# Fitting a nanobody to a bacterial PepSY domain

A proline sits within a helix on this target, an unusual place for a residue that tends to break helices. Its ring offers a small nonpolar surface, and just beyond it the chain turns through a loop into a strand whose backbone is available for hydrogen bonding.

The target is a bacterial PepSY domain-containing protein: MKVNLRTGSRLALMLLAICASASARDLGQDEALHLRQKGIIAPLEHLLGPALARYPGARLLDAELEEHKDRPVRYIYEIELLTVDGVVRELELDANTGELLKDKEDD

The starting binder is a nanobody of 117 residues: QLQLVESGGGLVQAGGSMRLSCAASGSISDSVMGWHRQAPGKQRELVAAINSVFAFYDDSVKGRFTISRDNTKNTVYLQMNSLKVEDTAVYYCARYSLEDLQFQAYWGQGTQVTVSS

Predicted structure:
Amino acid sequence: MKVNLRTGSRLALMLLAICASASARDLGQDEALHLRQKGIIAPLEHLLGPALARYPGARLLDAELEEHKDRPVRYIYEIELLTVDGVVRELELDANTGELLKDKEDD
Amino acid sequence: QLQLVESGGGLVQAGGSMRLSCAASGSISDSVMGWHRQAPGKQRELVAAINSVFAFYDDSVKGRFTISRDNTKNTVYLQMNSLKVEDTAVYYCARYSLEDLQFQAYWGQGTQVTVSS
Repeated sequence: MKVNLRTGSRLALMLLAICASASARDLGQDEALHLRQKGIIAPLEHLLGPALARYPGARLLDAELEEHKDRPVRYIYEIELLTVDGVVRELELDANTGELLKDKEDD
Repeated sequence: QLQLVESGGGLVQAGGSMRLSCAASGSISDSVMGWHRQAPGKQRELVAAINSVFAFYDDSVKGRFTISRDNTKNTVYLQMNSLKVEDTAVYYCARYSLEDLQFQAYWGQGTQVTVSS
């Protein structure tokens, strides 16, 4: 499922460049709902705590749910945000627990 | 408007303990709540945050500080143990939210914590 907060964010799907792992893929809404009902993932707004607390004032640019079959954490929310300093950051959150797995400046 | 009032700060010797409280004027059950601190001449930095699922800590305080909440009292707590001089700062309670794609933080007035050697 893609939590697309920017209408027509076609380039977020292009994270085909991020398809460096052949086992990574974006999930559709039906799959995401199924995973939520099984308790495997949580709604993104319940998991944003680390991002919210770390980056007060930032703006959420994009969010996607991804499956990574070859990683210890299989389901990840990947989010982009624009900090008050004008820096775009890419964060990865464990889609079950909200643990912050990655936080890097986006080029 | 949710109002946040911190209390419990003061002077403590290094190695000591202190508990901060943050009383909210309304329900916090569904909120991400937390603590930031600002030392003199420094930027405000995250200390700890908590939602309905888990607590989250800055590395500098892991193992020493514990955040907790009592939803029936609309209160968030920060238990601070093994205090160090570098923990000296004004501590701010915060409610965090996402509003219209914007990460918002609503701050209390702050409470001073001073750790003496």

Nothing here is measured in a lab; structures and outcomes alike are computed. Numbering runs sequentially along each chain, without an antibody scheme. Each design mutates the template, meaning the best nanobody so far.

At the start, the binder's CDR1 and CDR2 loops meet the target helix around that proline, P50, while CDR3 runs along the target strand from G57 to L60.

## 1. Positions 49, 97 and 101

The mutations are A to T at position 49, S to M at position 97 and L to Y at position 101. Binder A49 and S97 graze target A53 and L52 respectively, and L101 shares a backbone hydrogen bond with target L60.

The sequence containing all three is predicted to bind far more loosely. No reliable pose emerges, so the contacts cannot say which is responsible.

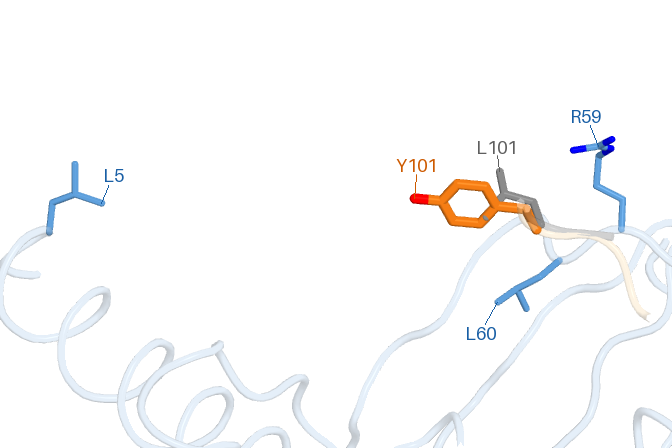
L to Y at position 101, with the old side chain gray, the new one orange and target L5, R59 and L60 blue. Dashes in these pictures mark polar contacts in a single prediction; the text counts only contacts that most of the models share.

## 2. Position 32

In CDR1, V to Y at position 32 replaces a valine resting on target G49.

This variant is expected to show much weaker binding than the template. Its placement is uncertain, but a tyrosine may be too large to sit so close to the helix backbone.

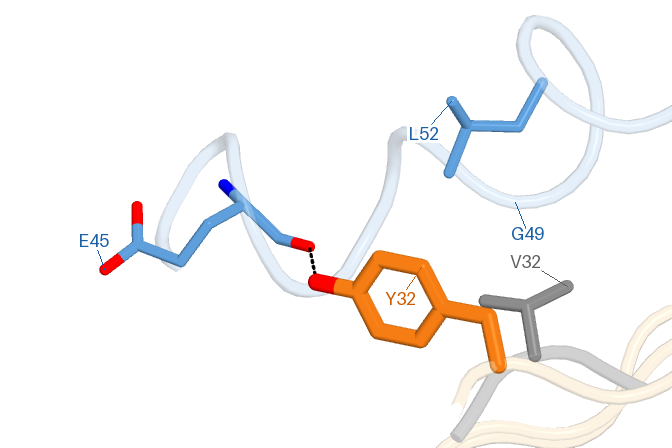
V to Y at position 32, with target E45, G49 and L52.

## 3. Position 54

F to T at position 54 removes a CDR2 ring that lies against target P50, T97 and G98.

Modelled with the target, the variant is seemingly a far weaker binder. Threonine makes no lasting contact, and binder F103 loses target Y55. The short side chain probably cannot bridge the helix and the neighboring loop.

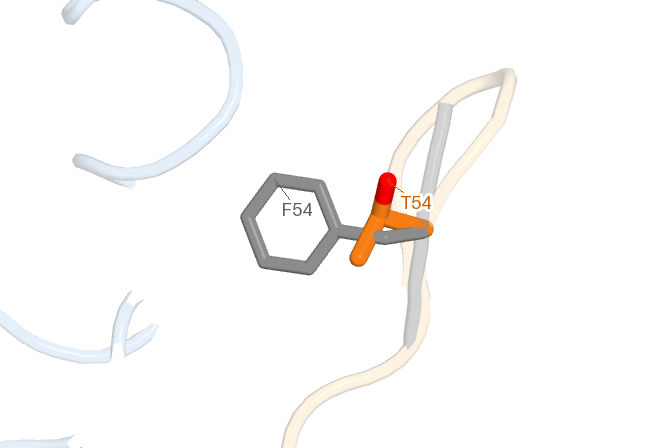
F to T at position 54, with the old binder laid onto the new pose.

## 4. Positions 54, 98 and 101

This design combines F to Q at position 54, L to I at position 98 and L to D at position 101. The ring covers target P50, T97 and G98, while both leucines meet target L60, by side chain and backbone respectively.

With these mutations included, the binder is expected to fall far short of the template. There is no dependable pose, though losing the ring is a plausible contributor given design 3.

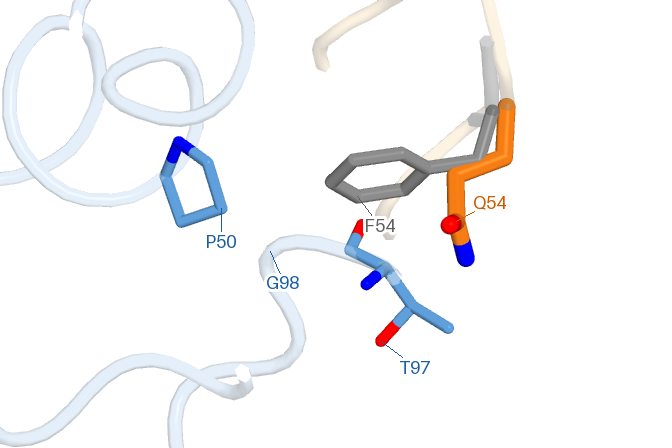
F to Q at position 54, laid onto the earlier pose beside target P50, T97 and G98.

## 5. Position 103

F to V at position 103 shrinks a CDR3 side chain that touches target A51, L52, Y55, A58 and L81. Its backbone hydrogen-bonds to target G57 and A58.

The predicted binding outcome against the template is a gain, and this design becomes the new template. Valine keeps both backbone bonds and sits against target L52, Y55 and P56. Binder V32 and A49 now reach target P50, and binder H36 trades a hydrogen bond to target A53 for contact with P56. The compact side chain may let the whole nanobody settle more comfortably.

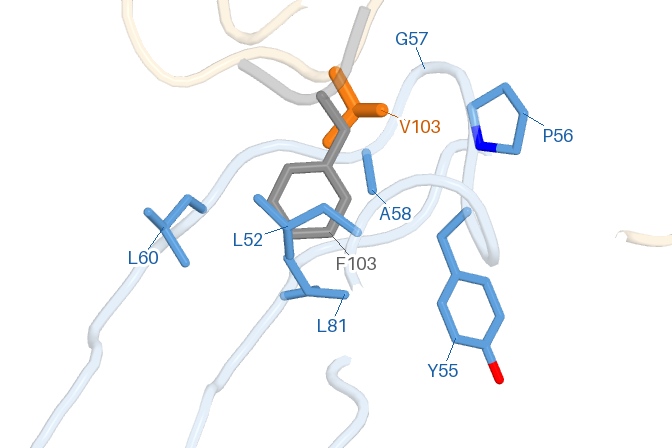
F to V at position 103, with target residues including L52, Y55, P56 and L81.

## 6. Position 105

A to L at position 105 enlarges a CDR3 residue that touches the target's loop proline, P56.

The sequence containing this leucine is computed to bind far more loosely. It has no trustworthy pose, so crowding against the proline is only a guess.

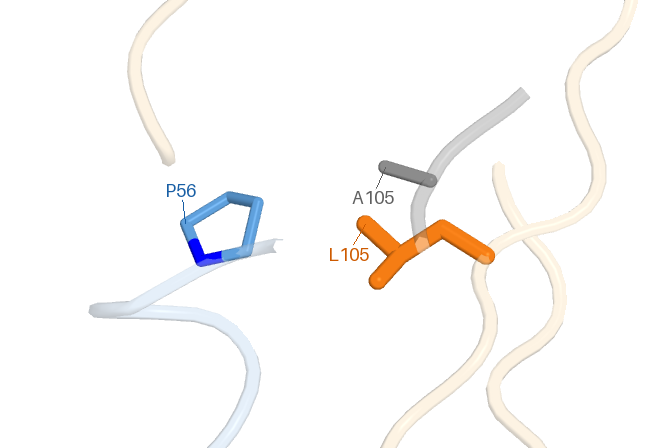
A to L at position 105, beside target P56.

## 7. Positions 32, 96 and 98

Here the mutations are V to L at position 32, Y to M at position 96 and L to M at position 98. The valine touches target G49 and P50, the tyrosine A53, and the leucine L52 and L60.

The variant is expected to bind much more weakly than the template. All three replacements keep their partners, but binder N51, F56 and V103 lose target P50, A51 and Y55 respectively. The new shapes may disturb the surrounding fit.

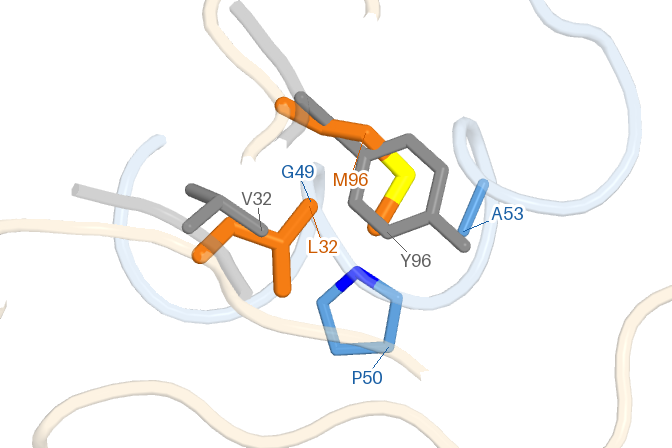
V to L at position 32 and Y to M at position 96, with target G49, P50 and A53.

## 8. Positions 53, 101 and 105

V to L at position 53 comes with L to W at position 101 and A to W at position 105. The old residues meet target H46, the L60 backbone and P56, in that order.

In the modelled complex, this is seemingly a far weaker binder, with no settled pose. Bulk at position 105 is a suspect, as in design 6, but is not isolated here.

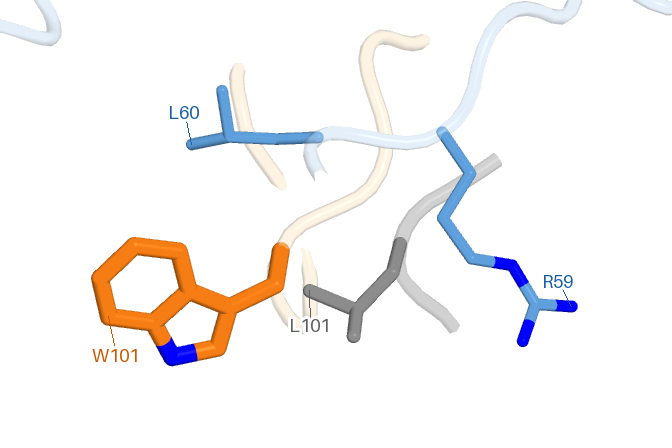
L to W at position 101, with target R59 and L60.

## 9. Positions 56, 101 and 102

The mutations are F to M at position 56, L to Q at position 101 and Q to S at position 102. Binder F56 covers target P50, A51, R54 and L100, while the other two hydrogen-bond to the target backbone at L60 and G57.

With these included, the binder is predicted to track the template closely, and they are not carried forward. Methionine retains target P50 and A51, serine only brushes the strand, and glutamine keeps the bond to target L60. That bond uses only backbone atoms, which probably explains why it survives.

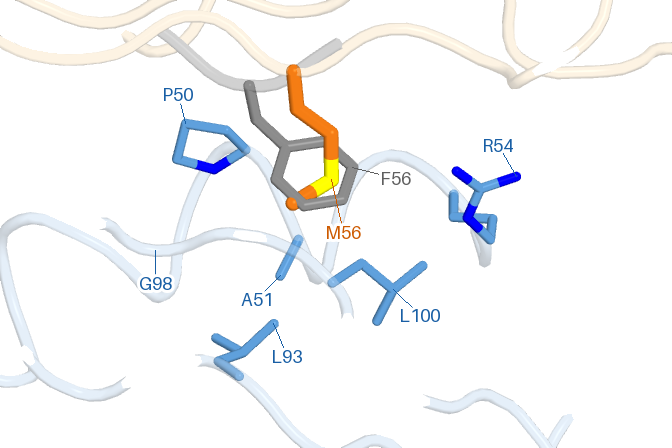
F to M at position 56, with target residues including P50, A51, R54 and L100.

## 10. Position 54

F to H at position 54 alters the ring that, in this template, touches target L47, P50, T97 and G98.

The computed binding outcome relative to the template is a loss. Histidine only skims target T97, and neighboring binder V53 loses target H46. A smaller, more polar ring seems a poor match for this largely nonpolar patch.

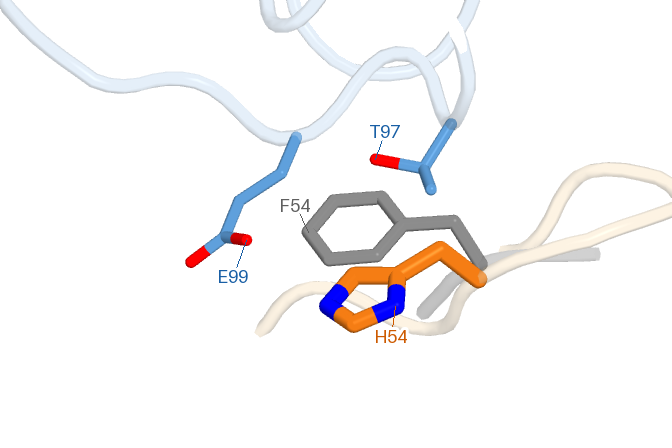
F to H at position 54 near target T97 and E99, with the old binder laid onto the new pose.

## 11. Position 103

V to W at position 103 puts the largest side chain where valine meets target L52, Y55 and P56.

The sequence containing tryptophan is predicted to bind far more loosely. The backbone bonds persist, but the ring leaves target Y55 and P56 to lie on G49 and L52, hydrogen-bonding to the latter's backbone. Binder L98 loses target L52, and binder F54 loses target T97. The new bond apparently cannot repay the disrupted packing.

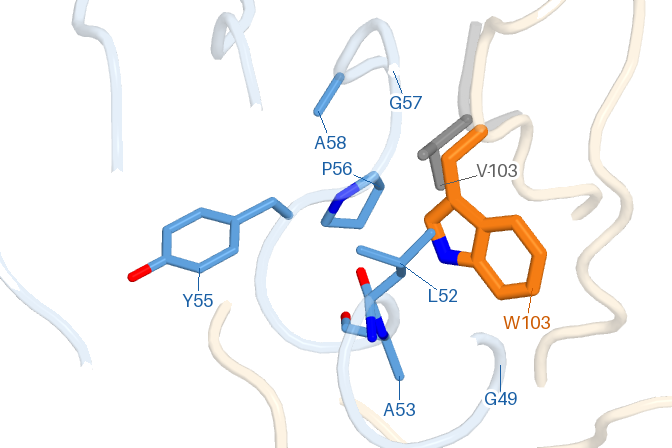
V to W at position 103, with target residues including G49, L52, Y55 and P56.

## 12. Positions 56, 101 and 103

This design makes F to I at position 56, L to G at position 101 and V to I at position 103. The phenylalanine touches target P50, A51, R54 and L100, the leucine bonds to the L60 backbone, and the valine meets L52, Y55 and P56.

The variant is predicted to show weaker binding than the template. Binder I56 keeps only target P50 and A51, G101 keeps its backbone bond, and I103 adds target A58 and L81. Glycine may loosen CDR3, or the larger residue at 103 may displace binder L98, which loses target L52.

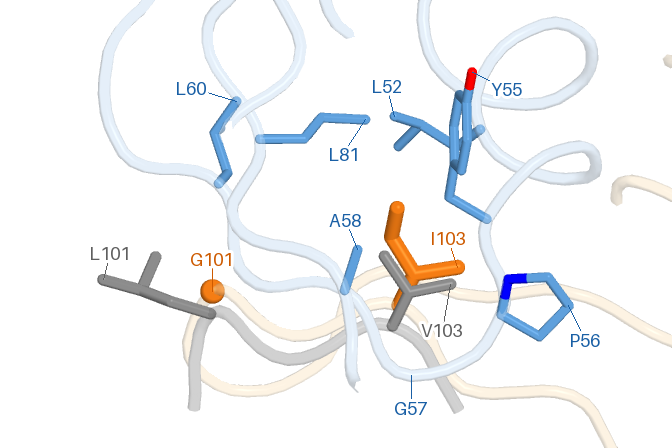
V to I at position 103 and L to G at position 101, with target residues including L52, A58, L60 and L81.

## 13. Positions 58, 96 and 103

The mutations are D to N at position 58, Y to F at position 96 and V to L at position 103. Binder D58 forms a salt bridge with target R54, Y96 touches target A53, and V103 meets target L52, Y55 and P56.

Modelled in complex, the variant is seemingly a weaker binder. Neutral asparagine loses the bridge, phenylalanine adds target P56, and the leucine side chain keeps only target L52. Either the missing charge or poorer packing on the loop could be responsible.

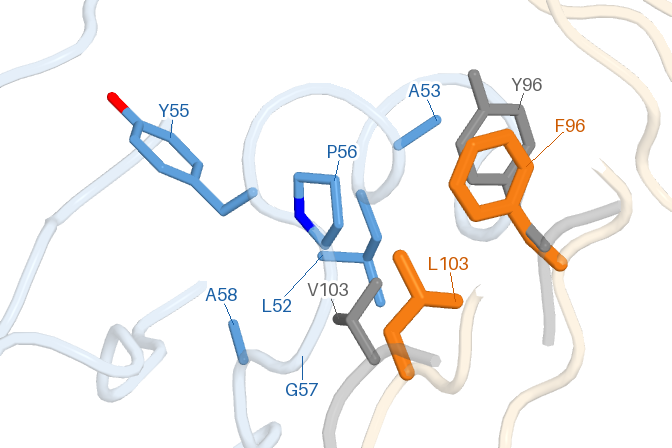
V to L at position 103 and Y to F at position 96 near target L52, A53, Y55 and P56, with the old binder laid onto the new pose.

## 14. Positions 50, 54 and 96

I to V at position 50 joins F to W at position 54 and Y to H at position 96. The isoleucine grazes target P50, the phenylalanine spans L47, P50, T97 and G98, and the tyrosine rests on A53.

With this set included, the binder is expected to underperform the template. Valine and histidine keep their predecessors' contacts. Tryptophan touches target L47 and hydrogen-bonds to the H46 backbone but gives up the rest, perhaps because its double ring fits the space poorly.

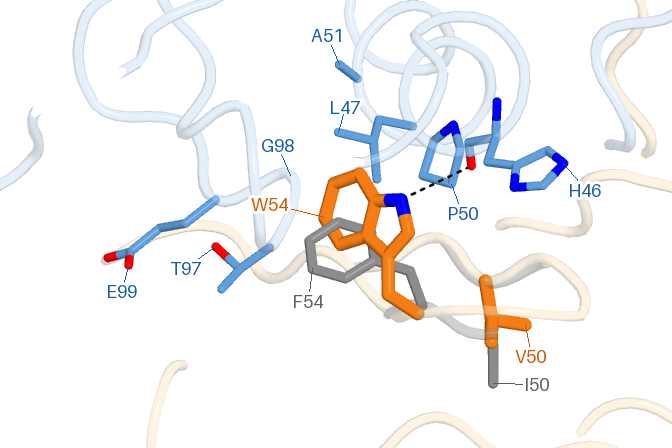
F to W at position 54 and I to V at position 50 near target H46, L47 and P50, with the old binder laid onto the new pose.

## 15. Positions 49, 53 and 54

CDR2 receives A to Y at position 49, V to L at position 53 and F to N at position 54. The alanine touches target P50, the valine H46, and the ring L47, P50, T97 and G98.

The predicted binding outcome against the template is a large loss. The nanobody shifts, with tyrosine on target G49 and P50, while leucine and asparagine scarcely reach target N96 and T97. Added bulk and the missing ring may both help unseat it.

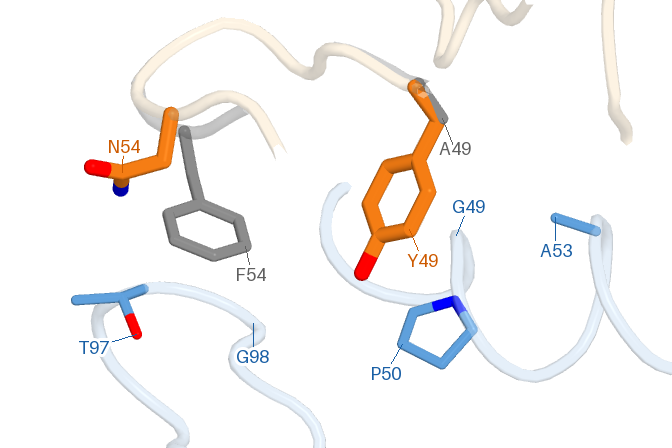
F to N at position 54 and A to Y at position 49 near target G49, P50 and T97, with the old binder laid onto the new pose.

## 16. Position 100

D to G at position 100 changes a CDR3 residue whose backbone hydrogen-bonds to target R59.

The sequence containing glycine is predicted to bind more loosely, and the position no longer holds a stable contact. Extra flexibility, or the loss of a negative charge near the arginine, could explain it.

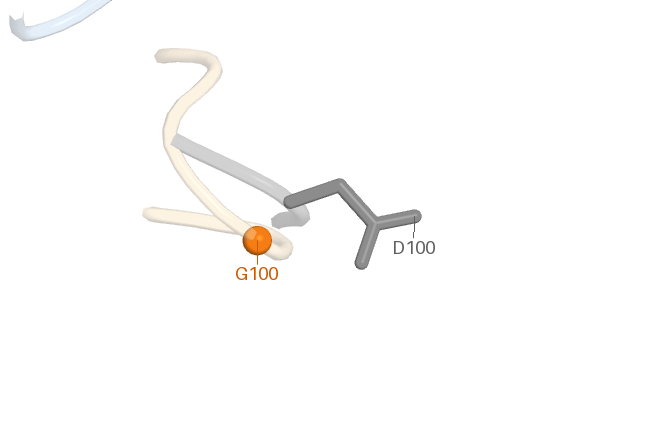
D to G at position 100 of the binder.

## 17. Position 54

F to R at position 54 puts a long, charged side chain where the ring meets target L47, P50, T97 and G98.

This variant is expected to show far weaker binding than the template. Arginine touches target T97 and hydrogen-bonds to its backbone, but binder V32, A49 and N51 all lose target P50. The ring probably helps hold this whole face against the proline.

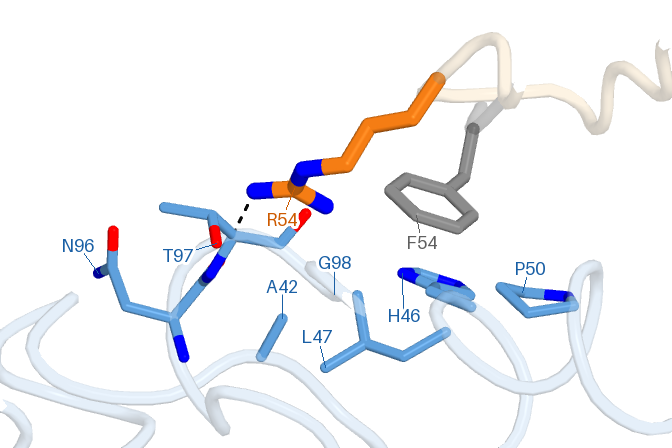
F to R at position 54, with target residues including L47, P50, T97 and G98.

## 18. Positions 54, 56 and 102

The mutations are F to Y at position 54, F to L at position 56 and Q to I at position 102. The first ring spans target L47, P50, T97 and G98, the second covers P50, A51, R54 and L100, and the glutamine bonds to the G57 backbone.

Modelled with the target, the variant is seemingly a stronger binder, and it becomes the template. Tyrosine lies against target L47, P50 and G98 and adds a hydrogen bond to the L47 backbone. Leucine keeps target P50, A51 and R54, and isoleucine rests on target G57 and R59. Binder D58 loses its salt bridge. Adding a bond while still covering the proline may help, as may the new strand packing, but no mutation can take sole credit.

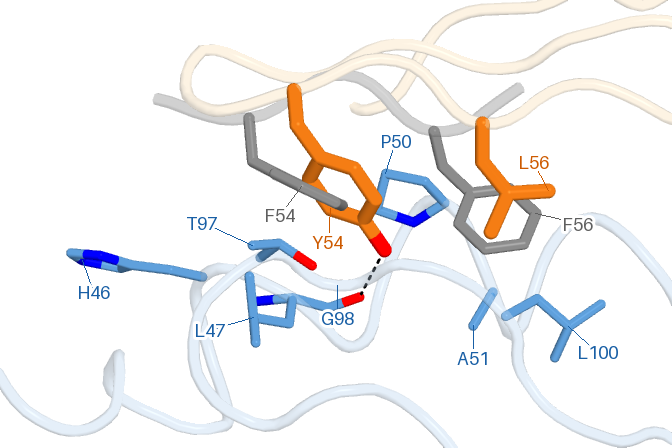
F to Y at position 54 and F to L at position 56, with target residues including L47, P50, A51 and G98.

## 19. Position 96

Y to W at position 96 enlarges a CDR3 ring that rests on target A53.

With tryptophan included, the binder is predicted to underperform the template by a wide margin. The ring adds target G49 and L52, and binder D58 regains its salt bridge, while binder H36 leaves target P56 to hydrogen-bond with A53. These contacts do not readily explain so large a loss.

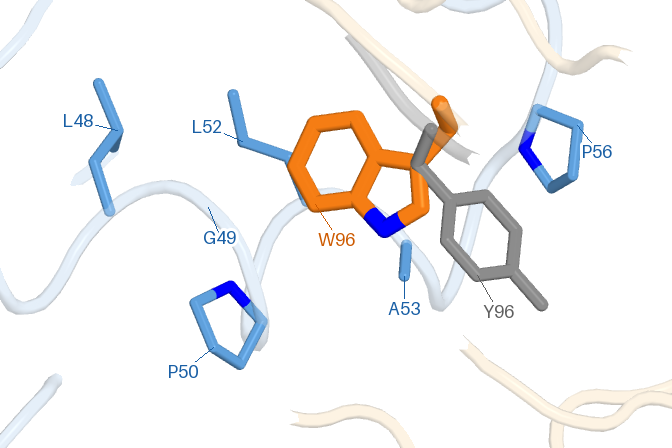
Y to W at position 96, with target residues including G49, L52, A53 and P56.

## What this target wants from a binder

The best sequence overall is design 18: QLQLVESGGGLVQAGGSMRLSCAASGSISDSVMGWHRQAPGKQRELVAAINSVYALYDDSVKGRFTISRDNTKNTVYLQMNSLKVEDTAVYYCARYSLEDLIVQAYWGQGTQVTVSS

It carries F to V at position 103, F to Y at position 54, F to L at position 56 and Q to I at position 102. Its interface is confidently modelled, and its predicted binding is far better than the starting nanobody's.

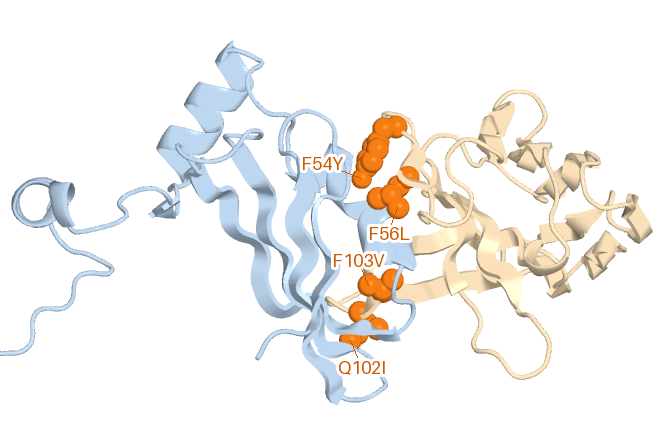
The final complex, with the target pale blue, the binder pale orange and side chains that differ from the start as orange spheres.

Around target P50, the predictions favor a six-membered aromatic ring at binder position 54, either phenylalanine or a tyrosine that can also bond to the target's L47 backbone. Every design with another residue there fares worse. Small binder residues V32 and A49 complete this patch, while position 56 can accommodate leucine or methionine, at least in the combinations tried.

Along the target strand, they favor backbone pairing from binder positions 101 and 103, with a compact valine at 103 against target L52, Y55 and P56. Aspartate is preferred to glycine at binder position 100, and isoleucine fits at 102. Binder H36, A105 and W107 gather around target P56.

The predictions argue against extra bulk at binder positions 32, 96, 103 and 105. They also warn against trading close packing on the target's two interface prolines for a new hydrogen bond, an exchange that repeatedly accompanies weaker predicted binding.